# Nanobody design review: an Acidovorax HPF/RaiA family protein

The target is an HPF/RaiA family ribosome-associated protein from an unclassified Acidovorax.

Target sequence: MQILFKSRHPEAAVMREVVERRVRFVLRRLSALVPRVDVKLVDVNGPRGGIDKRCQIELRTDGAGPVVVSSVAKDWRTALDGALARAVRLVLRVWRRATVARRPRQHGFELES

Starting nanobody, numbered sequentially along the chain: QVQLVESGGGLVQAGDSLRVSCAGSGFIFDLAGMGWFRQAPGKEREFVASISSRGSTNYADSVRGRFTISRDNAESMMYLQMNSLKPEDTAVYYCAARGVDDEYPYNPEFYVYWGQGTQVTVSS

Computed backbone of the complex, before any changes:
């Protein structure tokens, strides 16, 4: 798993080691499904006029193309952990979709959703 | 290689309708939010409309009731139907893609992939 970190802000740049460690830990069981992860930390204007912290995660999957999640919070660590939680759920959705696509149709036994 | 390609721009008269299209490739289209932005000469790029992966829509006040955003996930296409066009709608229209279920659909900083734009010109 390759991890790339980008930030436009000096105070966010100190997060590089934390970001790399957290991404590698959280996605450790999914590393075969996600060869590359791009993480971006950005300040954004909040809906009520404050400055919020955004963590954007772009996940490169084998053959399916990239998927993107983000999270916004008042601090970088909360934004990072929120985005990572969304990333795990999204990777599992993509993986299940690929697994279902390979499953042959079976007579009389189909799960309705 | 992610690509967004706009088409359907042109020159029309005030009161006319025009439909612009966006073809997406190289990403999982139905796991992305989509939007239209526009930029007139000498102005900042502004939000026009967005459509979520689940089909939820948002519109700028200046276009609400005149423009309709839609998507066809099977064809990886997004559309903007523009009715009752005004000279003030003259701009380059950009297709953009963002993360699934992201907040702030009106904020261009949340859009990761961008098209090259298509010119729409509305003469009086």
């Amino acid at each position: 798993m390759q991890i790339l970190f980008k930030s436009r802000h000096p105070e966010a740049a100190v997060m590089r080691e934390v970001v790399e460690r957290r991404v590698r830990f959280v996605l450790r069981r999914l590393s075969a499904l996600v060869p590359r992860v791009d993480v971006k930390l950005v300040d954004v204007n909040g809906p009520r006029g404050g400055i919020d912290k955004r963590c954007q995660i772009e996940l490169r999957t084998d053959g399916a193309g990239p998927v993107v999640v983000s999270s916004v919070a008042k601090d970088w660590r909360t934004a990072l952990d929120g985005a990572l939680a969304r990333a795990v759920r999204l990777v599992l959705r993509v993986w299940r979709r690929a697994t279902v696509a390979r499953r042959p149709r079976q007579h009389g036994f189909e799960l309705e959703s | 290689q992610v690509q967004l390609v706009e088409s359907g721009g042109g020159l029309v008269q005030a009161g006319d309708s025009l439909r612009v299209s966006c073809a997406g490739s190289g990403f999982i289209f139905d796991l992305a939010g989509m939007g239209w932005f526009r930029q007139a000469p000498g102005k900042e790029r502004e939000f026009v409309a967005s459509i979520s992966s689940r089909g939820s829509t948002n519109y700028a006040d200046s276009v609400r009731g005149r423009f309709t955003i839609s998507r066809d996930n099977a064809e990886s296409m997004m559309y903007l139907q523009m009715n009752s066009l005004k000279p003030e709608d003259t701009a380059v229209y950009y297709c953009a893609a963002r993360g699934v279920d992201d907040e702030y659909p009106y904020n261009p900083e949340f859009y990761v992939y961008w098209g090259q734009g298509t010119q729409v010109t509305v003469s009086s």

All structures here, and all gains, losses and ties in binding, are computed estimates rather than measurements.

## Y113F

Y113F is predicted to have essentially no effect on binding. In the binder's CDR3, Y113 hydrogen-bonds to target E58. Phenylalanine lacks the hydroxyl and rests against target P66 instead, so either the bond is worth little or the new packing makes up for it. The starting design remains the current lead.

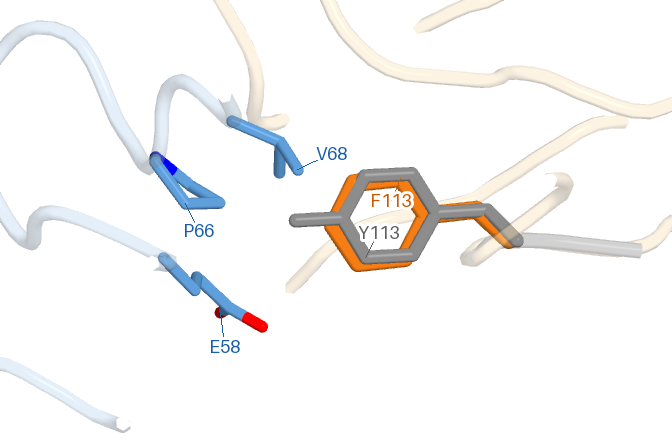
Y113F near target E58, P66 and V68, with the old side chain in gray, the new one in orange and target residues in blue. In every panel, a dashed line is a polar contact in that particular model; the discussion ignores those that don't recur across predictions.

## F27H

Against the current lead, F27H likely loses on predicted binding, and by a wide margin. F27 in CDR1 lies against target P66, whereas the mutant cannot be placed reliably on the target. Aromatic rings pair well with proline, and the smaller, more polar histidine may be a poor substitute. F27 stays.

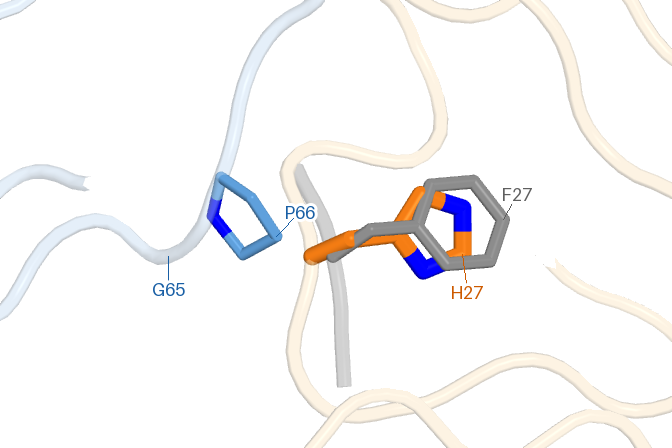
F27H beside target G65 and P66.

## Y106P

For the Y106P mutant, the predicted verdict is a severely impaired binder. Y106 in CDR3 only grazes target P47, yet with proline there the binder has no dependable pose. So slight a contact does not explain the loss. Proline may distort the loop backbone, or the tyrosine may support the loop's fold. The mutation is dropped.

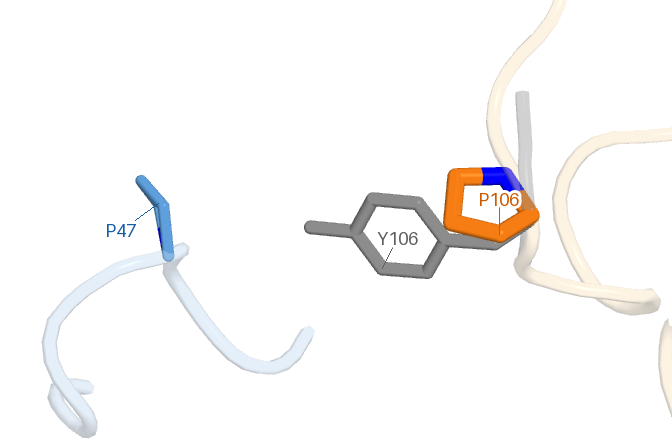
Y106P laid onto the earlier design's pose, near target P47.

## E109W and F110Y

Together, E109W and F110Y are predicted to weaken binding greatly. In the current lead, the E109 backbone hydrogen-bonds to target R54, while its CDR3 neighbor F110 sits against target V44, R54 and V72. No clear binding mode emerges for the mutant. Added bulk may crowd this strand surface, but neither mutation can be blamed alone, and both are discarded.

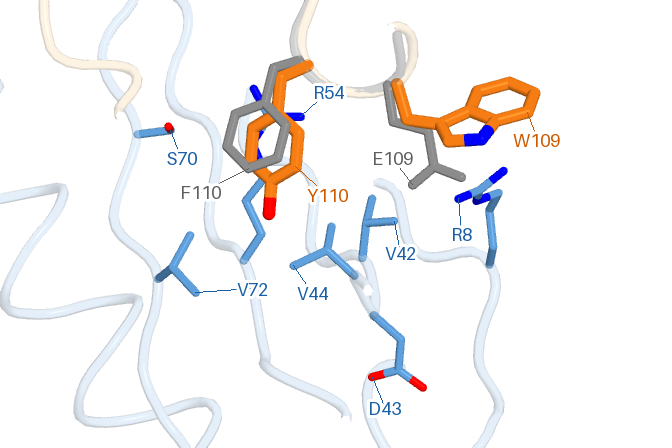
E109W and F110Y laid onto the earlier design's pose, with target residues including R8, V44, R54 and V72.

## R54E and S56N

Against the current lead, the binder mutations R54E and S56N likely tie on predicted binding. Neither CDR2 position keeps a steady contact with the target before or after, which probably explains why even a charge reversal makes little difference. The lead is unchanged.

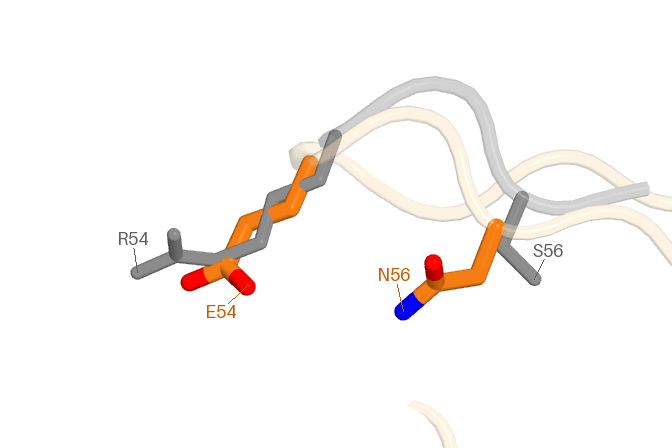
The binder mutations R54E and S56N, with no target residue close enough to be drawn.

## D102W

The computed verdict on D102W is an impaired binder. D102 in CDR3 hydrogen-bonds to both the backbone and the side chain of target S70, while tryptophan finds no lasting contact. Binder D101 picks up a bond to the S70 backbone, apparently too little to compensate. A small polar group seems better suited here, and D102 stays.

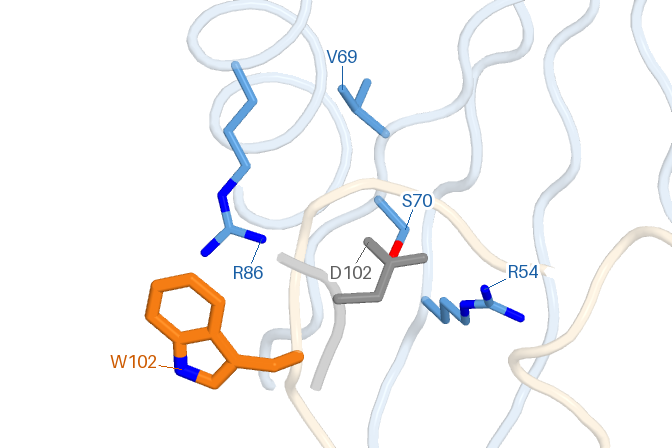
D102W with target R54, V69, S70 and R86.

## F110K and Y113Q

F110K with Y113Q is predicted to weaken binding sharply. The original CDR3 rings provide packing against target V44, R54 and V72 and a hydrogen bond to target E58; without them, the binder's placement becomes uncertain. Lysine would bring a positive charge near target R54, a plausible cost, though its effect is not separated from that of Y113Q. Neither is kept.

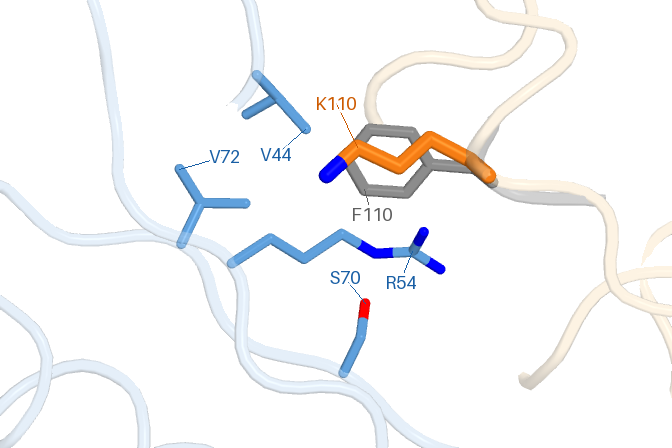
F110K laid onto the earlier design's pose, with target V44, R54, S70 and V72.

## D101P and V112L

Against the current lead, D101P with V112L likely loses on predicted binding. In CDR3, proline trades the backbone hydrogen bond from D101 to target R86 for simple packing. Leucine keeps the contact of V112 with target V68 and extends to target Q56 and E58.

Binder V100 gains a backbone bond with target S70, but the binder loses the contact of I28 with target V67, a bond from D102 to S70 and the bond from E109 to target R54. The lost hydrogen bonds may outweigh the extra packing, with either mutation responsible. Both are set aside.

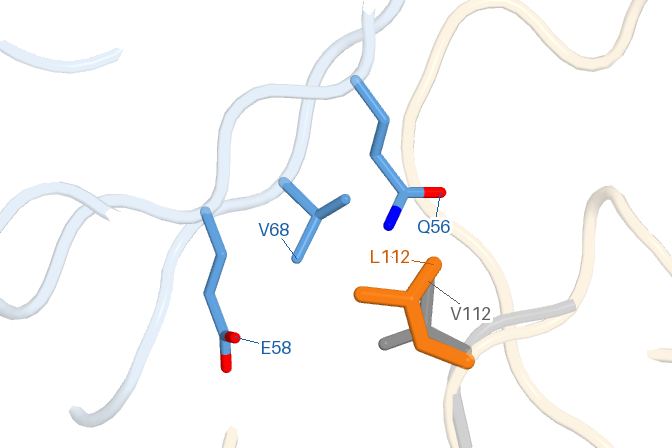
V112L beside target Q56, E58 and V68.

## Y104D

For Y104D, the predicted verdict is a roughly equivalent binder. Y104 in CDR3 leans on target P47 and V72, while aspartate holds no steady contact. Binder D101 now packs against target R86, but binder E109 loses its bond to target R54 and F110 leaves target V72. The tie suggests that these contacts are dispensable or offset in this setting. The current lead keeps Y104.

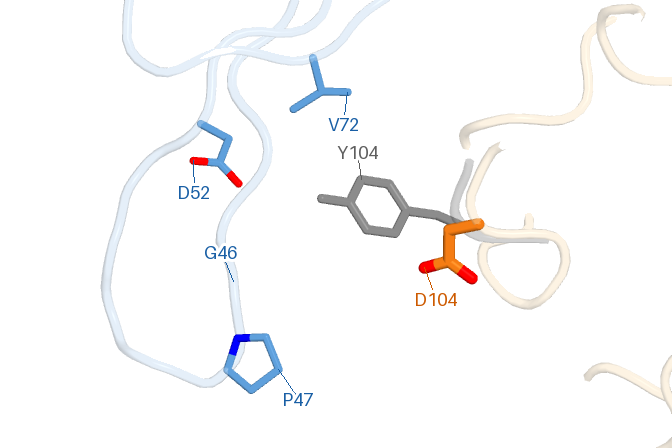
Y104D with target G46, P47, D52 and V72.

## F110R

F110R is predicted to weaken binding severely. The phenyl ring covers target V44, R54 and V72, and with arginine in its place no convincing complex forms. As a single mutation, this shows that position 110 is sensitive in its own right. A positive side chain is probably ill suited to two valines and another arginine. F110 stays.

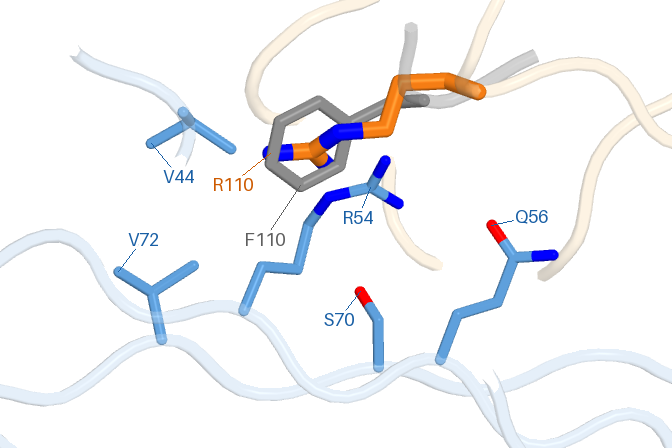
F110R with target V44, R54, Q56, S70 and V72.

## F110L

Against the current lead, F110L likely loses on modelled binding. Leucine still touches target V44 and R54 but no longer reaches V72. Its nonpolar character may be enough to preserve the pose, while the broader, flat ring appears to cover the patch better. The mutation is not carried forward.

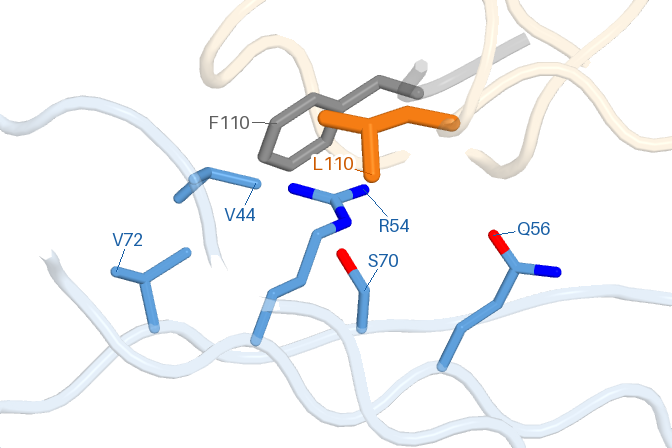
F110L with target V44, R54, Q56, S70 and V72.

## F110H

The modelled verdict on F110H is an impaired binder. Histidine retains target R54 but gives up V44 and V72, suggesting that a small polar ring serves these valines poorly. Binder D101 gains a salt bridge with target R93, while binder L31 and Y104 lose target L90 and P47, respectively. The current lead stands.

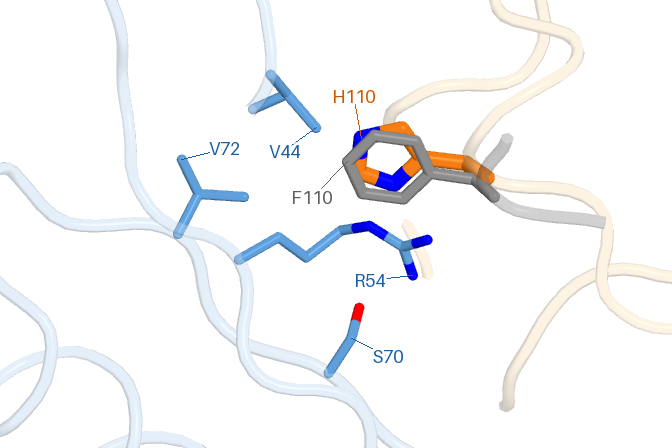
F110H with target V44, R54, S70 and V72.

## G99A

G99A is expected to weaken binding. G99 in CDR3 only brushes target V68. Alanine packs against target V68 and V69, but binder L31 loses its contact with target L90. The methyl group sits next to the backbone pairing between binder V100 and target V68, where it may act as a wedge or restrict the loop's shape. Glycine is retained.

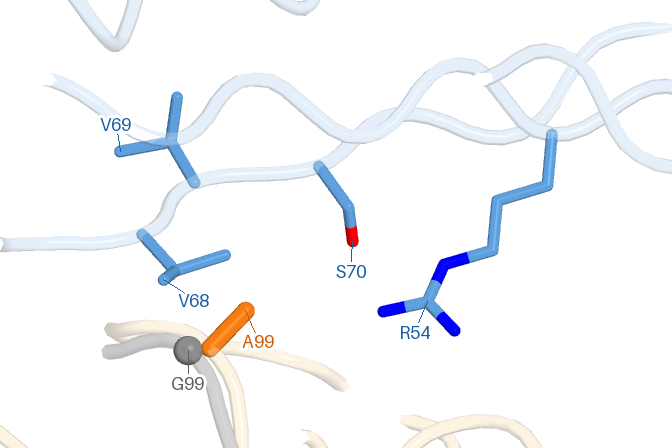
G99A with target R54, V68, V69 and S70.

## I28P

Against the current lead, I28P likely wins on predicted binding. I28 in CDR1 contacts target A64, V67 and V94, and proline keeps A64 and V67. CDR3 also resettles: binder Y104, F110 and Y113 gain packing with target V44, V42 and P66, respectively. Meanwhile, binder V100 leaves target L90, Y104 leaves target P47, and E109 loses its bond to target R54.

This exchange of contacts does not clearly explain the gain. Proline may stiffen CDR1 in a shape that suits the target. The I28P mutant becomes the current lead.

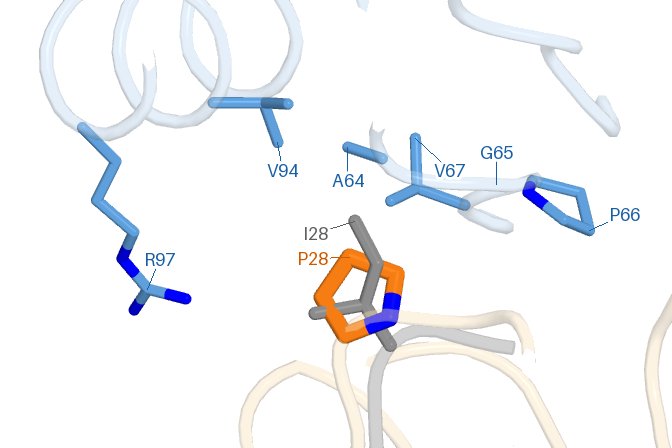
I28P with target A64, G65, P66, V67, V94 and R97.

## V112I

For V112I, the predicted verdict is a greatly impaired binder. Isoleucine keeps this CDR3 position's contact with target V68 and adds target Q56, while binder L31 loses target L90. These modest changes do not account for the size of the drop. Space may be tight here, which would also fit the earlier loss with the pair containing V112L. Valine stays.

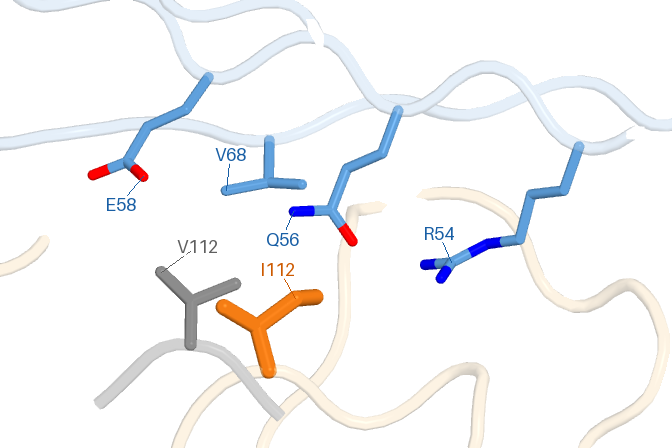
V112I with target R54, Q56, E58 and V68.

## V100I and D101H

Together, V100I and D101H are predicted to improve binding. In CDR3, I100 preserves the backbone-to-backbone hydrogen bond with target V68 and reaches L90 on the target's helix. H101 settles against target V69 and R86, where the aspartate only skims R86.

Binder E103 takes over a salt bridge to target R54 from D102 and gains a hydrogen bond to target S70. The possible costs are that binder R98 approaches the like-charged target R54 and F110 loses target V42. Fuller packing between strand and helix may drive the gain, though neither mutation can be credited alone. Both join I28P in the current lead.

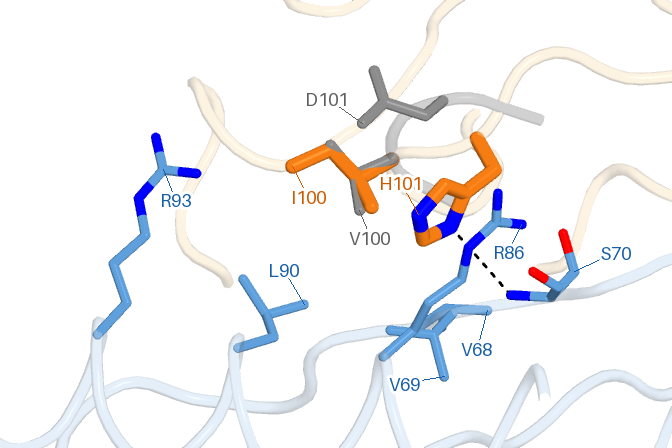
V100I and D101H with target V68, V69, S70, R86, L90 and R93.

## P28I and I100V

Against the current lead, the double reversion P28I and I100V likely loses on predicted binding. I28 regains target V94, and V100 makes the same contacts with target V68 and L90 as I100. Binder E109 recovers its backbone bond to target R54, F110 recovers target V72, and R98 moves away from target R54.

However, binder E103 loses its links to target R54 and S70, which may matter more. H101 alone evidently does not sustain the lead's predicted advantage, although the shares of the two reversions are unresolved. P28 and I100 stay.

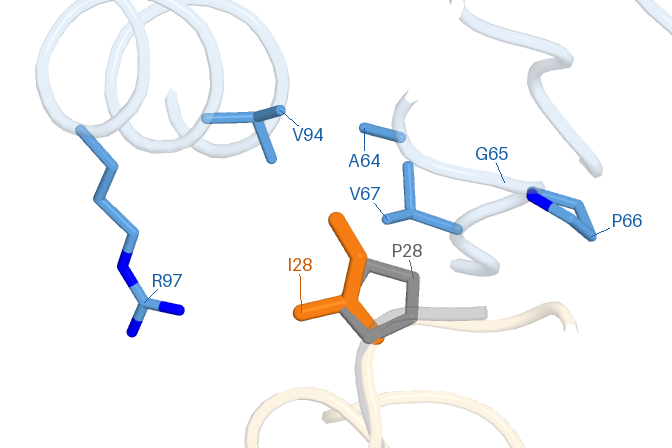
P28I with target A64, G65, P66, V67, V94 and R97.

## E103M and F110L

The computed verdict on E103M with F110L is a severely impaired binder. In the current lead, E103 forms a salt bridge with target R54, hydrogen-bonds to S70 and touches V72, while F110 covers target V44 and R54. The mutant has no trustworthy pose. Methionine cannot make the salt bridge, and F110L alone is unfavorable in the starting design, so the pair may undermine two holds on the same arginine. Neither is adopted.

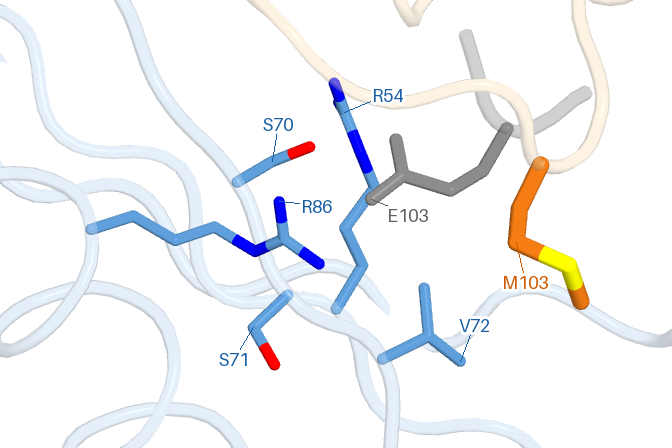
E103M with target R54, S70, S71, V72 and R86.

## F110Y and Y113H

F110Y with Y113H is predicted to weaken binding greatly. Y110 still contacts target V44 and R54, but H113 scarcely reaches target E58, the hydrogen-bond partner of Y113. The binder shifts, separating its H101 from target V69 and breaking the bridge from E103 to target R54, although binder R98 also moves clear of that arginine. The added hydroxyl, the shorter ring at 113 or both may cause the shift. The current lead is retained.

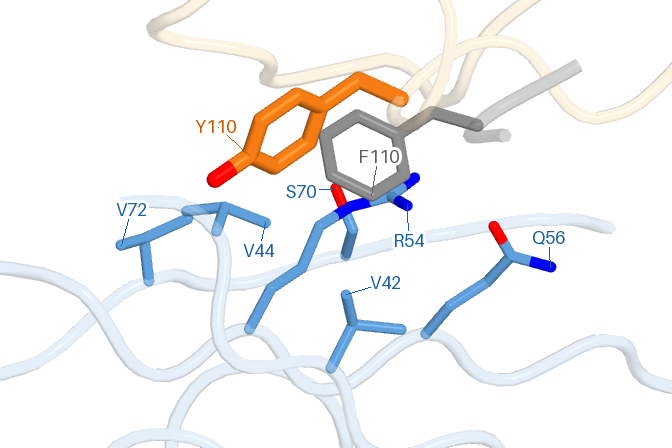
F110Y with target V42, V44, R54, Q56, S70 and V72.

## The resulting design

The best design carries I28P, V100I and D101H. It is predicted to bind far better than the starting nanobody, and its interface is modelled with confidence.

Final sequence: QVQLVESGGGLVQAGDSLRVSCAGSGFPFDLAGMGWFRQAPGKEREFVASISSRGSTNYADSVRGRFTISRDNAESMMYLQMNSLKPEDTAVYYCAARGIHDEYPYNPEFYVYWGQGTQVTVSS

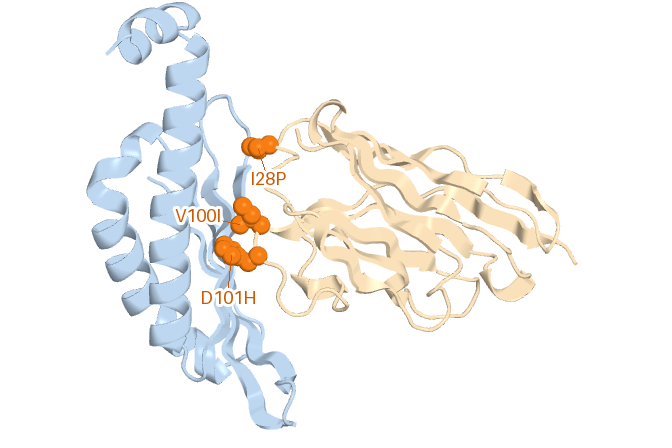
The whole final complex, with the target in pale blue, the binder in pale orange and the side chains that differ from the start as orange spheres.

## What this target wants from a binder

The predictions favor a CDR3 that pairs its backbone with target V68 and packs toward the neighboring helix. Glycine at binder position 99, followed by I100 and H101 together, does this best among the variants tried, reaching target V69, R86 and L90.

Around target R54, they favor nonpolar cover alongside acidic partners. Binder F110 outperforms leucine, histidine and arginine, and every double mutant that replaces it fares far worse. Binder E103 engages target R54 and S70, though it is never tested alone, and aspartate is preferred to tryptophan at 102.

In CDR1, the models favor F27 against target P66 and proline at 28 beside target A64 and V67. Binder D30 pairs with target R97 and L31 rests on target L90, but neither is varied. The binder mutations Y113F, Y104D and R54E with S56N are roughly neutral in the starting design. That tolerance may not carry over, since Y104 in the final design contacts target V44 and V72 and hydrogen-bonds to D52.

The predictions argue against histidine at binder position 27, proline at 106, positive charge at 110 and extra bulk at 99 or 112, where a larger side chain touches more of the target yet lowers predicted binding.